# Recognition of a nematode SUMO by a helical minibinder

The target was the small ubiquitin-related modifier (SUMO) of a Panagrolaimidae nematode, one of a family of proteins that cells attach to other proteins to regulate them. The site comprised part of its β-sheet and the neighboring loops, which are rich in acidic side chains.

Target sequence: MSDNEQQQNNAEGGGGGNQAQDYIKLKVVGQDSNEVHFRVKYGTSMAKLKKSYAERTGVNINSLRFLFDGRRIGDEDTPKTLEMEEDDVIEVYQEQLGGN

Starting binder, 93 residues: SKEEEVEKAIEILDETFDKLEEKLKNGKSPSEVEKEFEESIKNLSPEQKEIMQELFKWILSSFNFYQKIPKKEALKVFNKLRKRFIKRLRRLQ

A model of the two together, with the target as the first chain:
Amino acid sequence: MSDNEQQQNNAEGGGGGNQAQDYIKLKVVGQDSNEVHFRVKYGTSMAKLKKSYAERTGVNINSLRFLFDGRRIGDEDTPKTLEMEEDDVIEVYQEQLGGN
Amino acid sequence: SKEEEVEKAIEILDETFDKLEEKLKNGKSPSEVEKEFEESIKNLSPEQKEIMQELFKWILSSFNFYQKIPKKEALKVFNKLRKRFIKRLRRLQ
């Protein structure tokens, strides 16, 4: 059981920032317990994290829903507004369309 | 008073997490806890009851996710969930 630290990514491009480098690691976990790790700033749009995850995994972003503490993550959410901390878990599900 | 009602709501939420944790450990459905939760909040003001119902909906969503991952990891994350939801309850007043 030594294979669960798959990748680390900076989900946002730095635009020549002069800000303090406060990154946190977030774990994006599927139902099979597979993890993809991201390092993001507290102000990073969650839309960027979702896009990076979809690109990394080769899955259509519209086929996925991302939850934190059971609440759906919107594109305008940030780690700051969601009050995320180091090593927090983002839950990933297949998006259910048409059925409830 | 509102402060007294919030403290009662926190006690209810914390007890609810205890019950859900036991269901998680034993691989059981949360349906009994759902019924007990509804009973426990019935004497709260309509405003506080609505807040508690909304929080509980999110808690159940997470519970259902964490039933499907290894129990050791699920219990760790569920404990962080408890702490965050109690904090949120204080802010939602």
């Amino acid at each position: 059981m030594s294979d669960n630290e798959q990748q680390q990514n900076n989900a946002e491009g730095g635009g020549g920032g002069n800000q303090a480098q406060d990154y946190i690691k977030l774990k994006v976990v599927g139902q099979d317990s597979n993890e993809v790790h991201f390092r993001v700033k507290y102000g990073t749009s969650m839309a960027k994290l979702k896009k990076s995850y979809a690109e990394r995994t080769g899955v259509n972003i519209n086929s996925l829903r991302f939850l934190f503490d059971g609440r759906r993550i919107g594109d305008e959410d940030t780690p700051k507004t969601l009050e995320m901390e180091e090593d927090d878990v983002i839950e990933v599900y297949q998006e259910q369309l048409g059925g409830n | 008073s509102k402060e007294e009602e919030v403290e009662k709501a926190i006690e209810i939420l914390d007890e609810t997490f205890d019950k859900l944790e036991e269901k998680l450990k034993n691989g059981k459905s949360p349906s009994e806890v759902e019924k007990e939760f509804e009973e426990s909040i019935k004497n709260l003001s309509p405003e506080q009851k609505e807040i508690m119902q909304e929080l509980f909906k999110w808690i159940l969503s997470s519970f259902n996710f964490y039933q499907k991952i290894p129990k050791k990891e699920a219990l760790k994350v569920f404990n962080k969930l408890r702490k965050r939801f109690i904090k949120r309850l204080r802010r939602l007043q």

All structures and binding effects described here were computed, and none was measured.

The binder approached the site through helices 3 and 4. On helix 3, W58 lay against target R71, S61 and S62 hydrogen-bonded to the backbone at target G70, and F65 and Y66 reached the sheet around target E91. Helix 4 offered K80, R84 and R91 to the target's acidic loops. Each variant was built on the best design so far, called the reference, and compared with it. All replacements were in the binder.

## Helix 4 and the acidic loops

The first variant combined R84V+R88E. Binder R84 had rested against target F68 and D69 and formed salt bridges with D69 and D88, while binder R88 only grazed target D69 and L82. The binder bearing this pair was predicted to engage the target far less tightly than the reference did, and it could not be placed reliably. Removing positive charge and adding a carboxylate probably suited this acidic surface poorly.

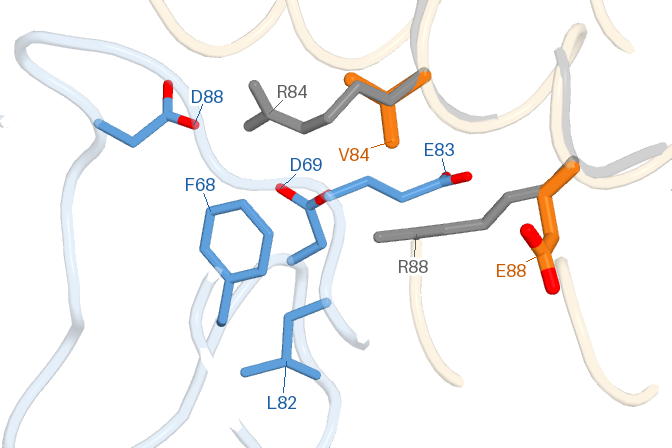
R84V+R88E overlaid on the reference pose near target F68, D69 and D88, with old side chains gray, new ones orange and target residues blue. Each close-up shows one of several predicted models, with close polar atoms joined by dashes; the text counts only contacts that most of the models share.

R84H changed only the arginine that bridged target D69 and D88. This variant showed much poorer predicted binding, again without a dependable pose. Histidine is shorter and mostly neutral, so it presumably could not serve both carboxylates.

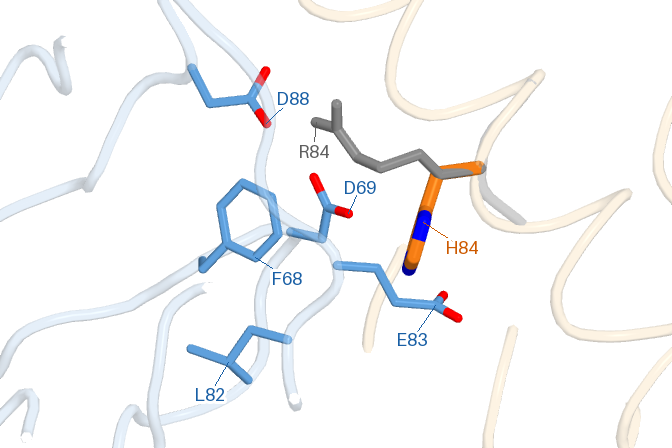
R84H overlaid on the reference pose near target F68, D69 and D88.

V77R replaced a valine that made only glancing contact with target V89. With V77R in place, the target was predicted to be engaged far better than by the reference. The arginine lay along target V89 and hydrogen-bonded to the backbone of target D87. Binder F65 also gained contact with V89, although Y66 no longer rested against target E91. A long side chain with a polar tip apparently served both the hydrophobic strand and the adjoining loop, outweighing the nearby positive charge of target K27. This variant became the reference.

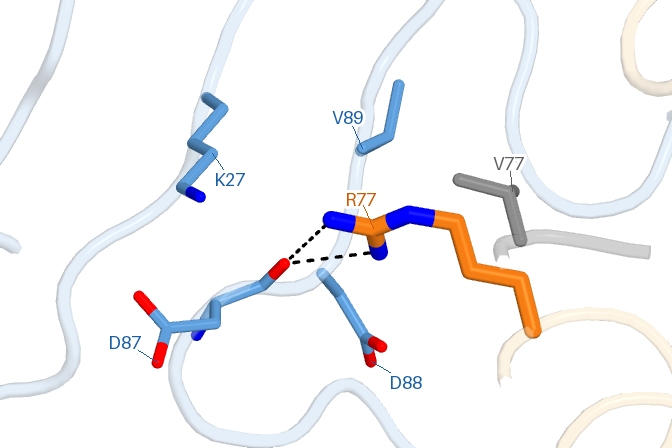
V77R with target K27, D87, D88 and V89.

## Around target D69 and the sheet

F85W+R88K altered two binder residues that leaned on target D69. In the new reference, R88 also formed salt bridges with target D69 and E83 and hydrogen-bonded to the backbone of L82. With this pair engineered in, the target was expected to find the binder a far looser partner. The tryptophan touched target D69 and R71, while the lysine lost the arginine's bonds and sat near the positive charge of R71. Added bulk, charge repulsion or both could have been responsible.

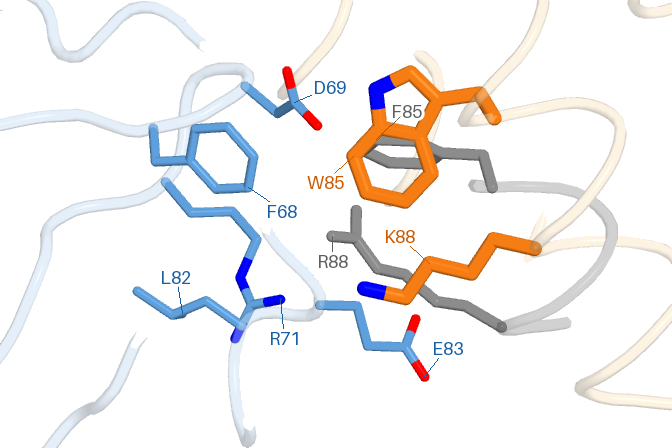
F85W+R88K with target F68, D69, R71 and E83.

L81F+F85Y enlarged two hydrophobic side chains that touched target D69. Relative to the reference, the pair seemed in the calculations to disfavor complex formation strongly. F81 still reached D69, but Y85 found no lasting partner. Binder R84 gained a hydrogen bond to the target backbone at E83, while S62 and R77 lost theirs at G70 and D87. The larger residues may have disturbed the seating of both helices.

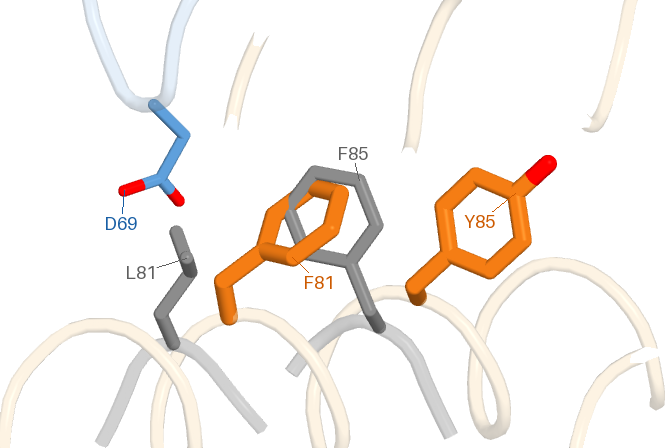
L81F+F85Y beside target D69.

F65M+L81I changed the phenylalanine covering target V29, V89 and E91, together with the leucine beside target D69. This mutant was predicted to bind much less avidly than the reference. The pose shifted: methionine touched target V29, E91 and Y93 but not V89, and isoleucine stayed against D69. Binder W58 moved from target R71 to D69, and S61 and S62 lost their hold on target G70. A flexible methionine may have located the helix less firmly than a flat ring, although the branched isoleucine could also have contributed.

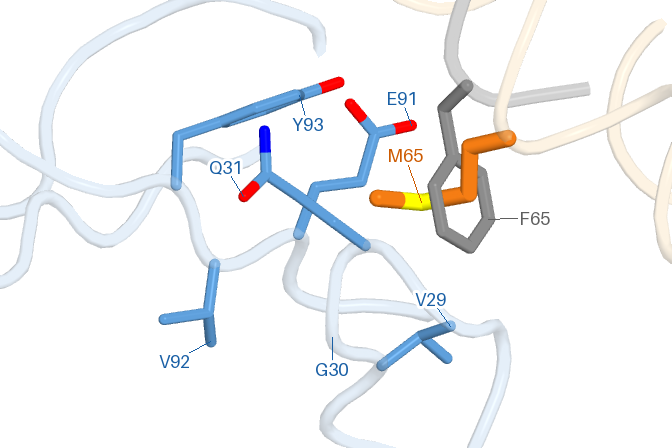
F65M with target V29, E91 and Y93, the old binder overlaid on the new pose.

F65M+L81V revisited the same contacts, with the target's sheet and D69 respectively, using a smaller residue at 81. The binder bearing it was modelled as engaging the target less tightly than the reference did, though the penalty was milder than with isoleucine. Methionine again traded target V89 for Y93, and valine touched D69. Binder W58 left target G70 and R71 for D69, and S61 lost contact with G70. A new salt bridge from binder E54 to target R71 perhaps offered partial compensation.

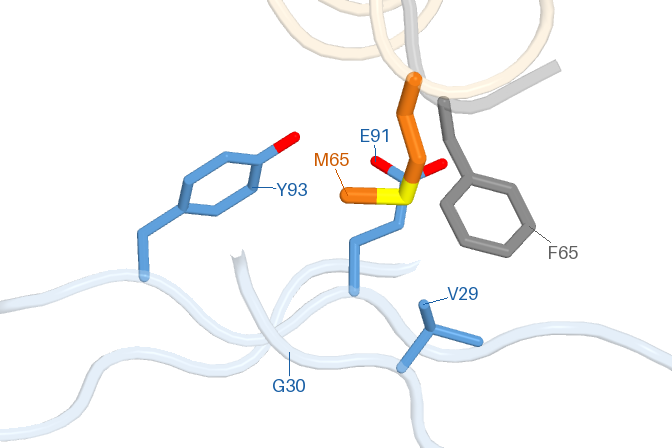
F65M with target V29, G30, E91 and Y93, the old binder overlaid on the new pose.

## Target D88 and its neighbors

K80N+R84H removed two positive charges. Binder K80 had formed salt bridges with target E85 and D88 and a hydrogen bond to the backbone of E86, while R84 bridged target D69 and D88. The variant showed far poorer computed binding and no trustworthy placement. Because R84H alone had already been damaging in the starting design, the result said little about K80.

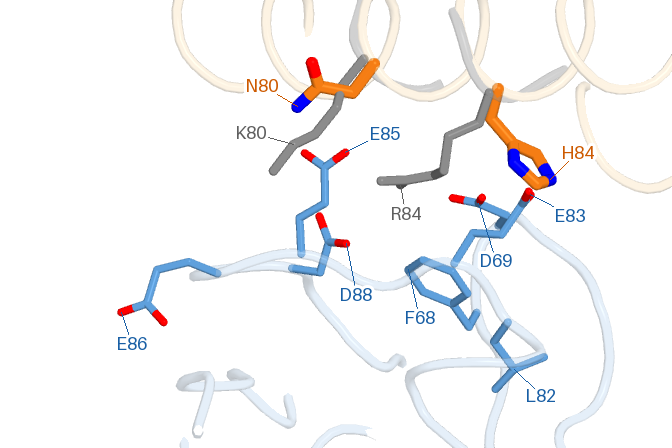
K80N+R84H overlaid on the reference pose near target D69, E85, E86 and D88.

R77Y+R84F put aromatic rings in place of the arginine at target D87 and V89 and the arginine between target D69 and D88. With these in place, the target was predicted to be engaged far worse than by the reference, and the pose was uncertain. Rings can cover hydrophobic surface but cannot form salt bridges, which probably mattered among so many carboxylates.

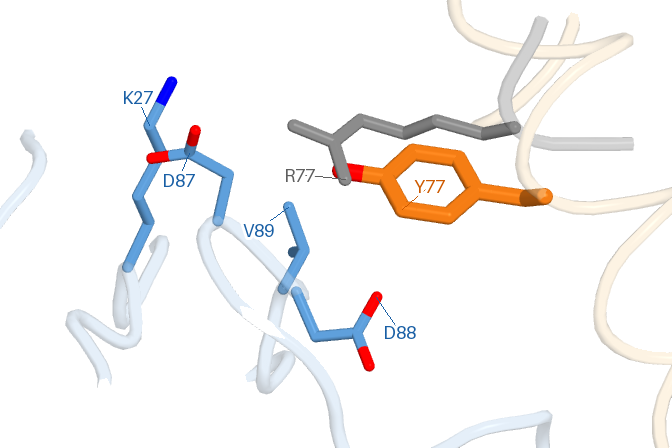
R77Y overlaid on the reference pose near target K27, D87 and V89.

F65Q+R84K made the binder's contact with target V29, V89 and E91 polar and shortened its bridge between target D69 and D88, while retaining the charge. The target was expected to find this variant a much looser partner. No reliable arrangement emerged, so lost hydrophobic cover could not be separated from altered salt-bridge geometry.

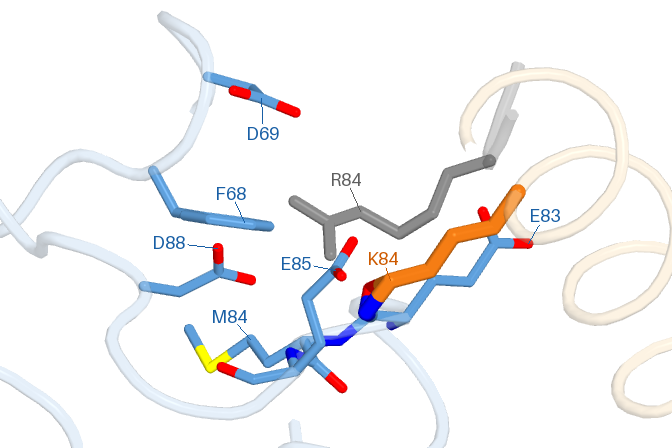
R84K, from F65Q+R84K, with target F68, D69 and D88.

R84H was then tried alone in the design carrying R77, where R84 still touched target F68 and paired with D69 and D88. Relative to the reference, it seemed to disfavor the modelled complex strongly, leaving the placement in doubt. The added arginine at 77 evidently could not make up for the one lost at 84.

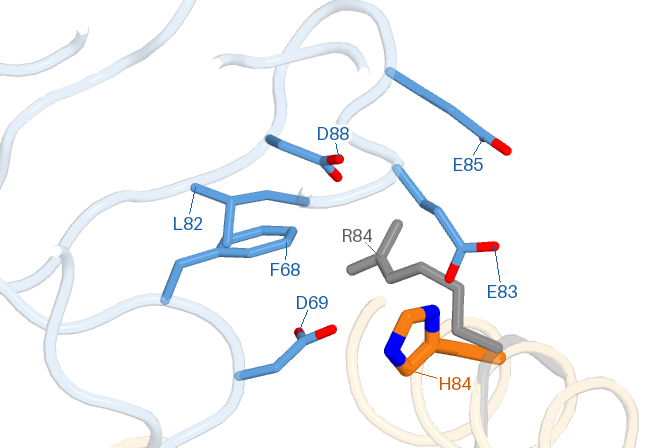
R84H overlaid on the reference pose near target D69, E85 and D88.

R84K alone exchanged the guanidinium between target D69 and D88 for an amine of the same charge. The mutant was predicted to bind far less avidly than the reference. Lysine kept both salt bridges but lost the contact with target F68. Binder F65 also left target V89, and R77 lost its hydrogen bond to target D87. Charge alone therefore appeared insufficient: arginine's reach and broad, flat tip may have held the rest of the interface in register.

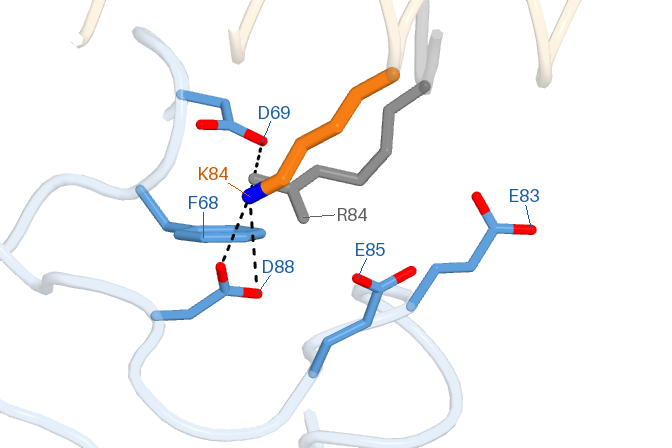
R84K with target F68, D69, E85 and D88.

R84Q offered a neutral hydrogen-bonding group where arginine had met target F68, D69 and D88. The binder bearing it was computed to engage the target much less tightly than the reference did, with no well-defined pose. An amide presumably supplied neither the charge nor the reach required.

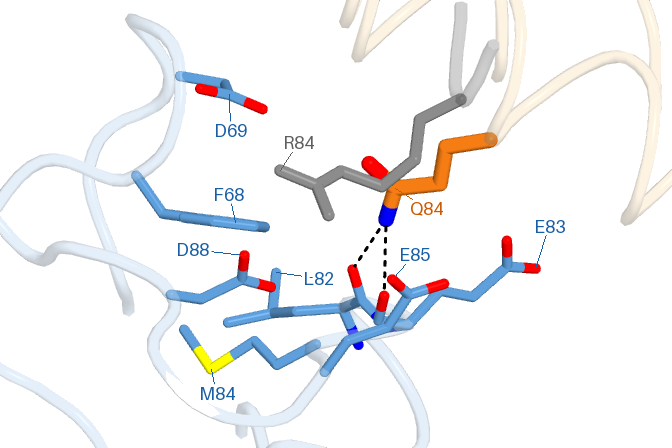
R84Q with target F68, D69 and D88.

## The G70 loop and target E83

S61T+S62Y enlarged two binder serines, the first lying against target G70 and the second hydrogen-bonded to its backbone. This variant showed far poorer predicted binding and could not be positioned with confidence. Tyrosine may have been too large for so close an approach to the backbone, though the branched threonine could have shared responsibility.

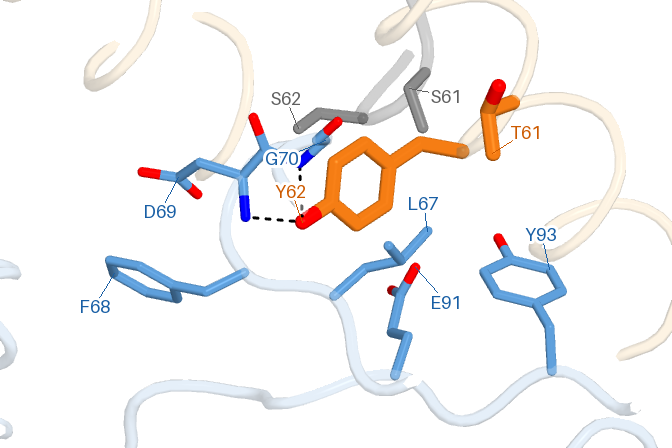
S61T+S62Y with target L67, D69, G70 and E91.

R84Y+R88Q removed the binder's salt bridges from position 84 to target D69 and D88, and from 88 to target D69 and E83. With both in place, the target was expected to be engaged much worse than by the reference, and the pose was unresolved. Earlier results suggested that losing R84 could have been enough to explain this.

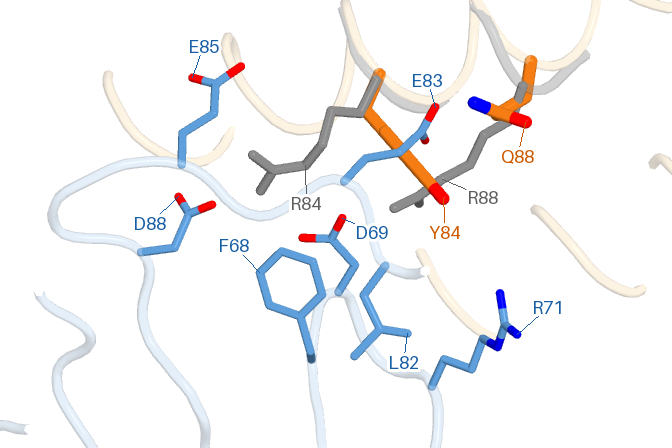
R84Y+R88Q overlaid on the reference pose near target D69, E83 and D88.

K87N+R88Y replaced a lysine that merely brushed target E83 and the arginine bonded to target D69, L82 and E83. The target was predicted to find this binder an essentially unchanged partner, and the reference was retained. Neither new residue made a persistent contact. Binder R84 gained a hydrogen bond to the target backbone at E83, while K80 lost its own at E86 and S61 left target G70. Despite its extensive contacts, R88 thus appeared dispensable in this combination.

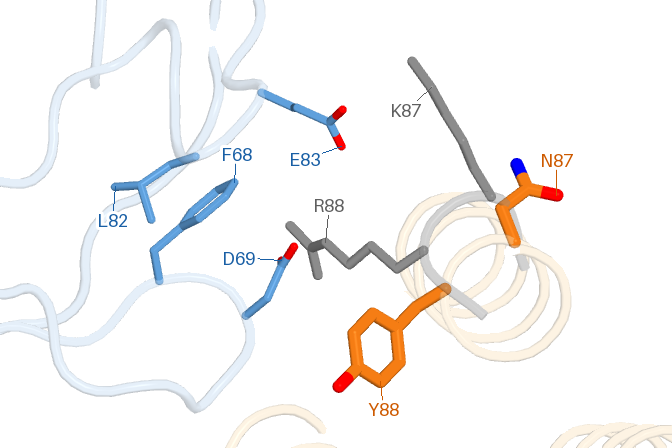
K87N+R88Y with target D69, L82 and E83.

R84Y alone placed a phenol where arginine had touched target F68 and bridged D69 and D88. Relative to the reference, it seemed to disfavor complex formation heavily in the predictions, yielding no credible pose. Any ring contact with F68 apparently could not replace the ion pairs.

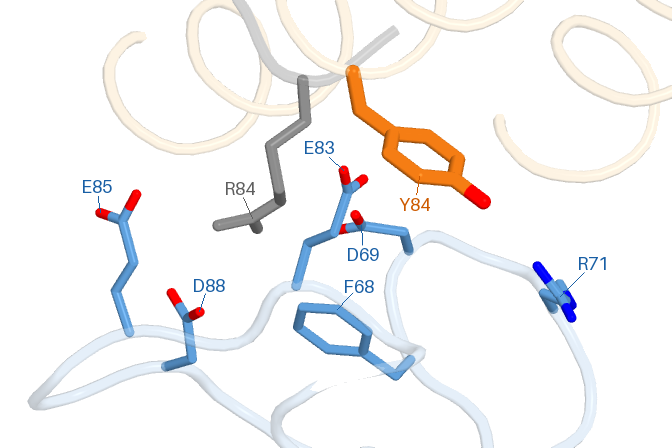
R84Y overlaid on the reference pose near target F68, D69 and D88.

## The edges of the sheet

K68R+F85H changed a helix 3 lysine with no regular target partner and the phenylalanine resting on target D69. The mutant was predicted to bind more avidly than the reference. H85 hydrogen-bonded to the backbone of target D69, and binder R68 lightly touched target G30 and Y93. The gain came although binder S61 lost contact with target G70, K80 its hydrogen bond to target E86, and R88 its salt bridge to target E83. A compact polar ring plausibly suited the loop better than phenylalanine, but neither replacement was tested alone. Both were carried into the new reference.

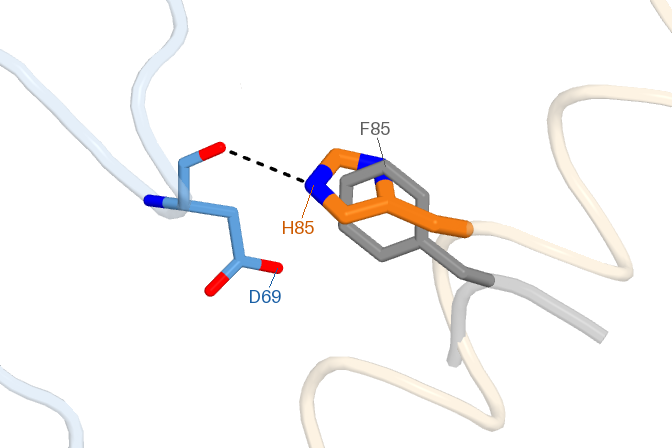
F85H, from K68R+F85H, beside target D69.

S61Q+I69F replaced a serine that now only skimmed target L67, G70 and E91, and a loop isoleucine with no sustained target contact. The binder bearing this pair was predicted to engage the target more tightly than the reference did. Glutamine lay against target L67 and G70 and hydrogen-bonded to E91 and Y93, while binder F69 settled against target V89. Binder R68 and R88 gained hydrogen bonds to the target backbone at G30 and L82, respectively. Both new side chains seemed to reach underused surface, so the credit could not be divided. Both were kept.

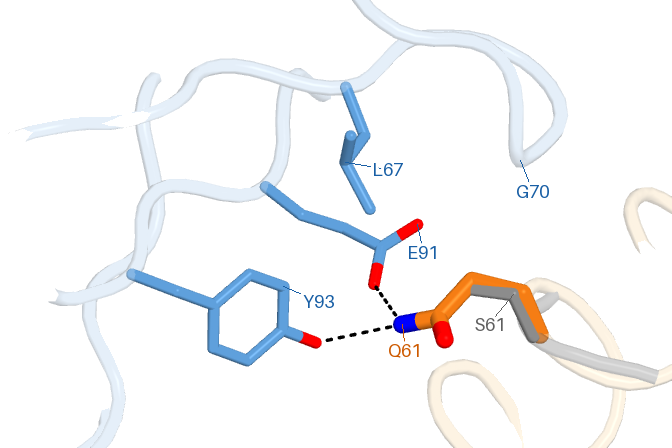
S61Q, from S61Q+I69F, with target L67, G70, E91 and Y93.

## The interface as a whole

That variant was the best overall, carrying S61Q+K68R+I69F+V77R+F85H. Its interface was modelled with confidence, and its predicted binding was far better than that of the starting design.

Final binder: SKEEEVEKAIEILDETFDKLEEKLKNGKSPSEVEKEFEESIKNLSPEQKEIMQELFKWILQSFNFYQRFPKKEALKRFNKLRKRHIKRLRRLQ

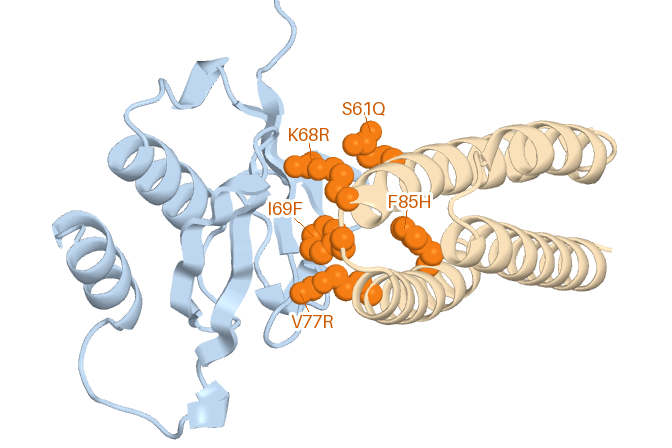
The final complex, with the target pale blue, the binder pale orange and side chains that differ from the start as orange spheres.

The predictions most clearly favored arginine at two binder positions. R84 joined target D69 and D88 while touching F68, and every substitute fared much worse, even lysine. R77 spanned target V89 and the D87 backbone, and was the only improvement traceable to a single replacement. Binder K80 complemented target E85 and D88, though it was never tested alone, whereas K87 and R88 could be exchanged together at little predicted cost.

On evidence from paired replacements, the predictions also favored aromatic cover of target V29 and V89 by binder F65 and F69, a small S62 against target G70, and leucine at 81. Around these, they favored side chains able to hydrogen-bond: binder Q61 to target E91 and Y93, R68 to the target's G30–S33 stretch, and H85 to the D69 backbone. They argued against any replacement of R84 tried here and, more tentatively, against bulky rings at 62 or 81, rings larger than phenylalanine at 85, and loss of the ring at 65.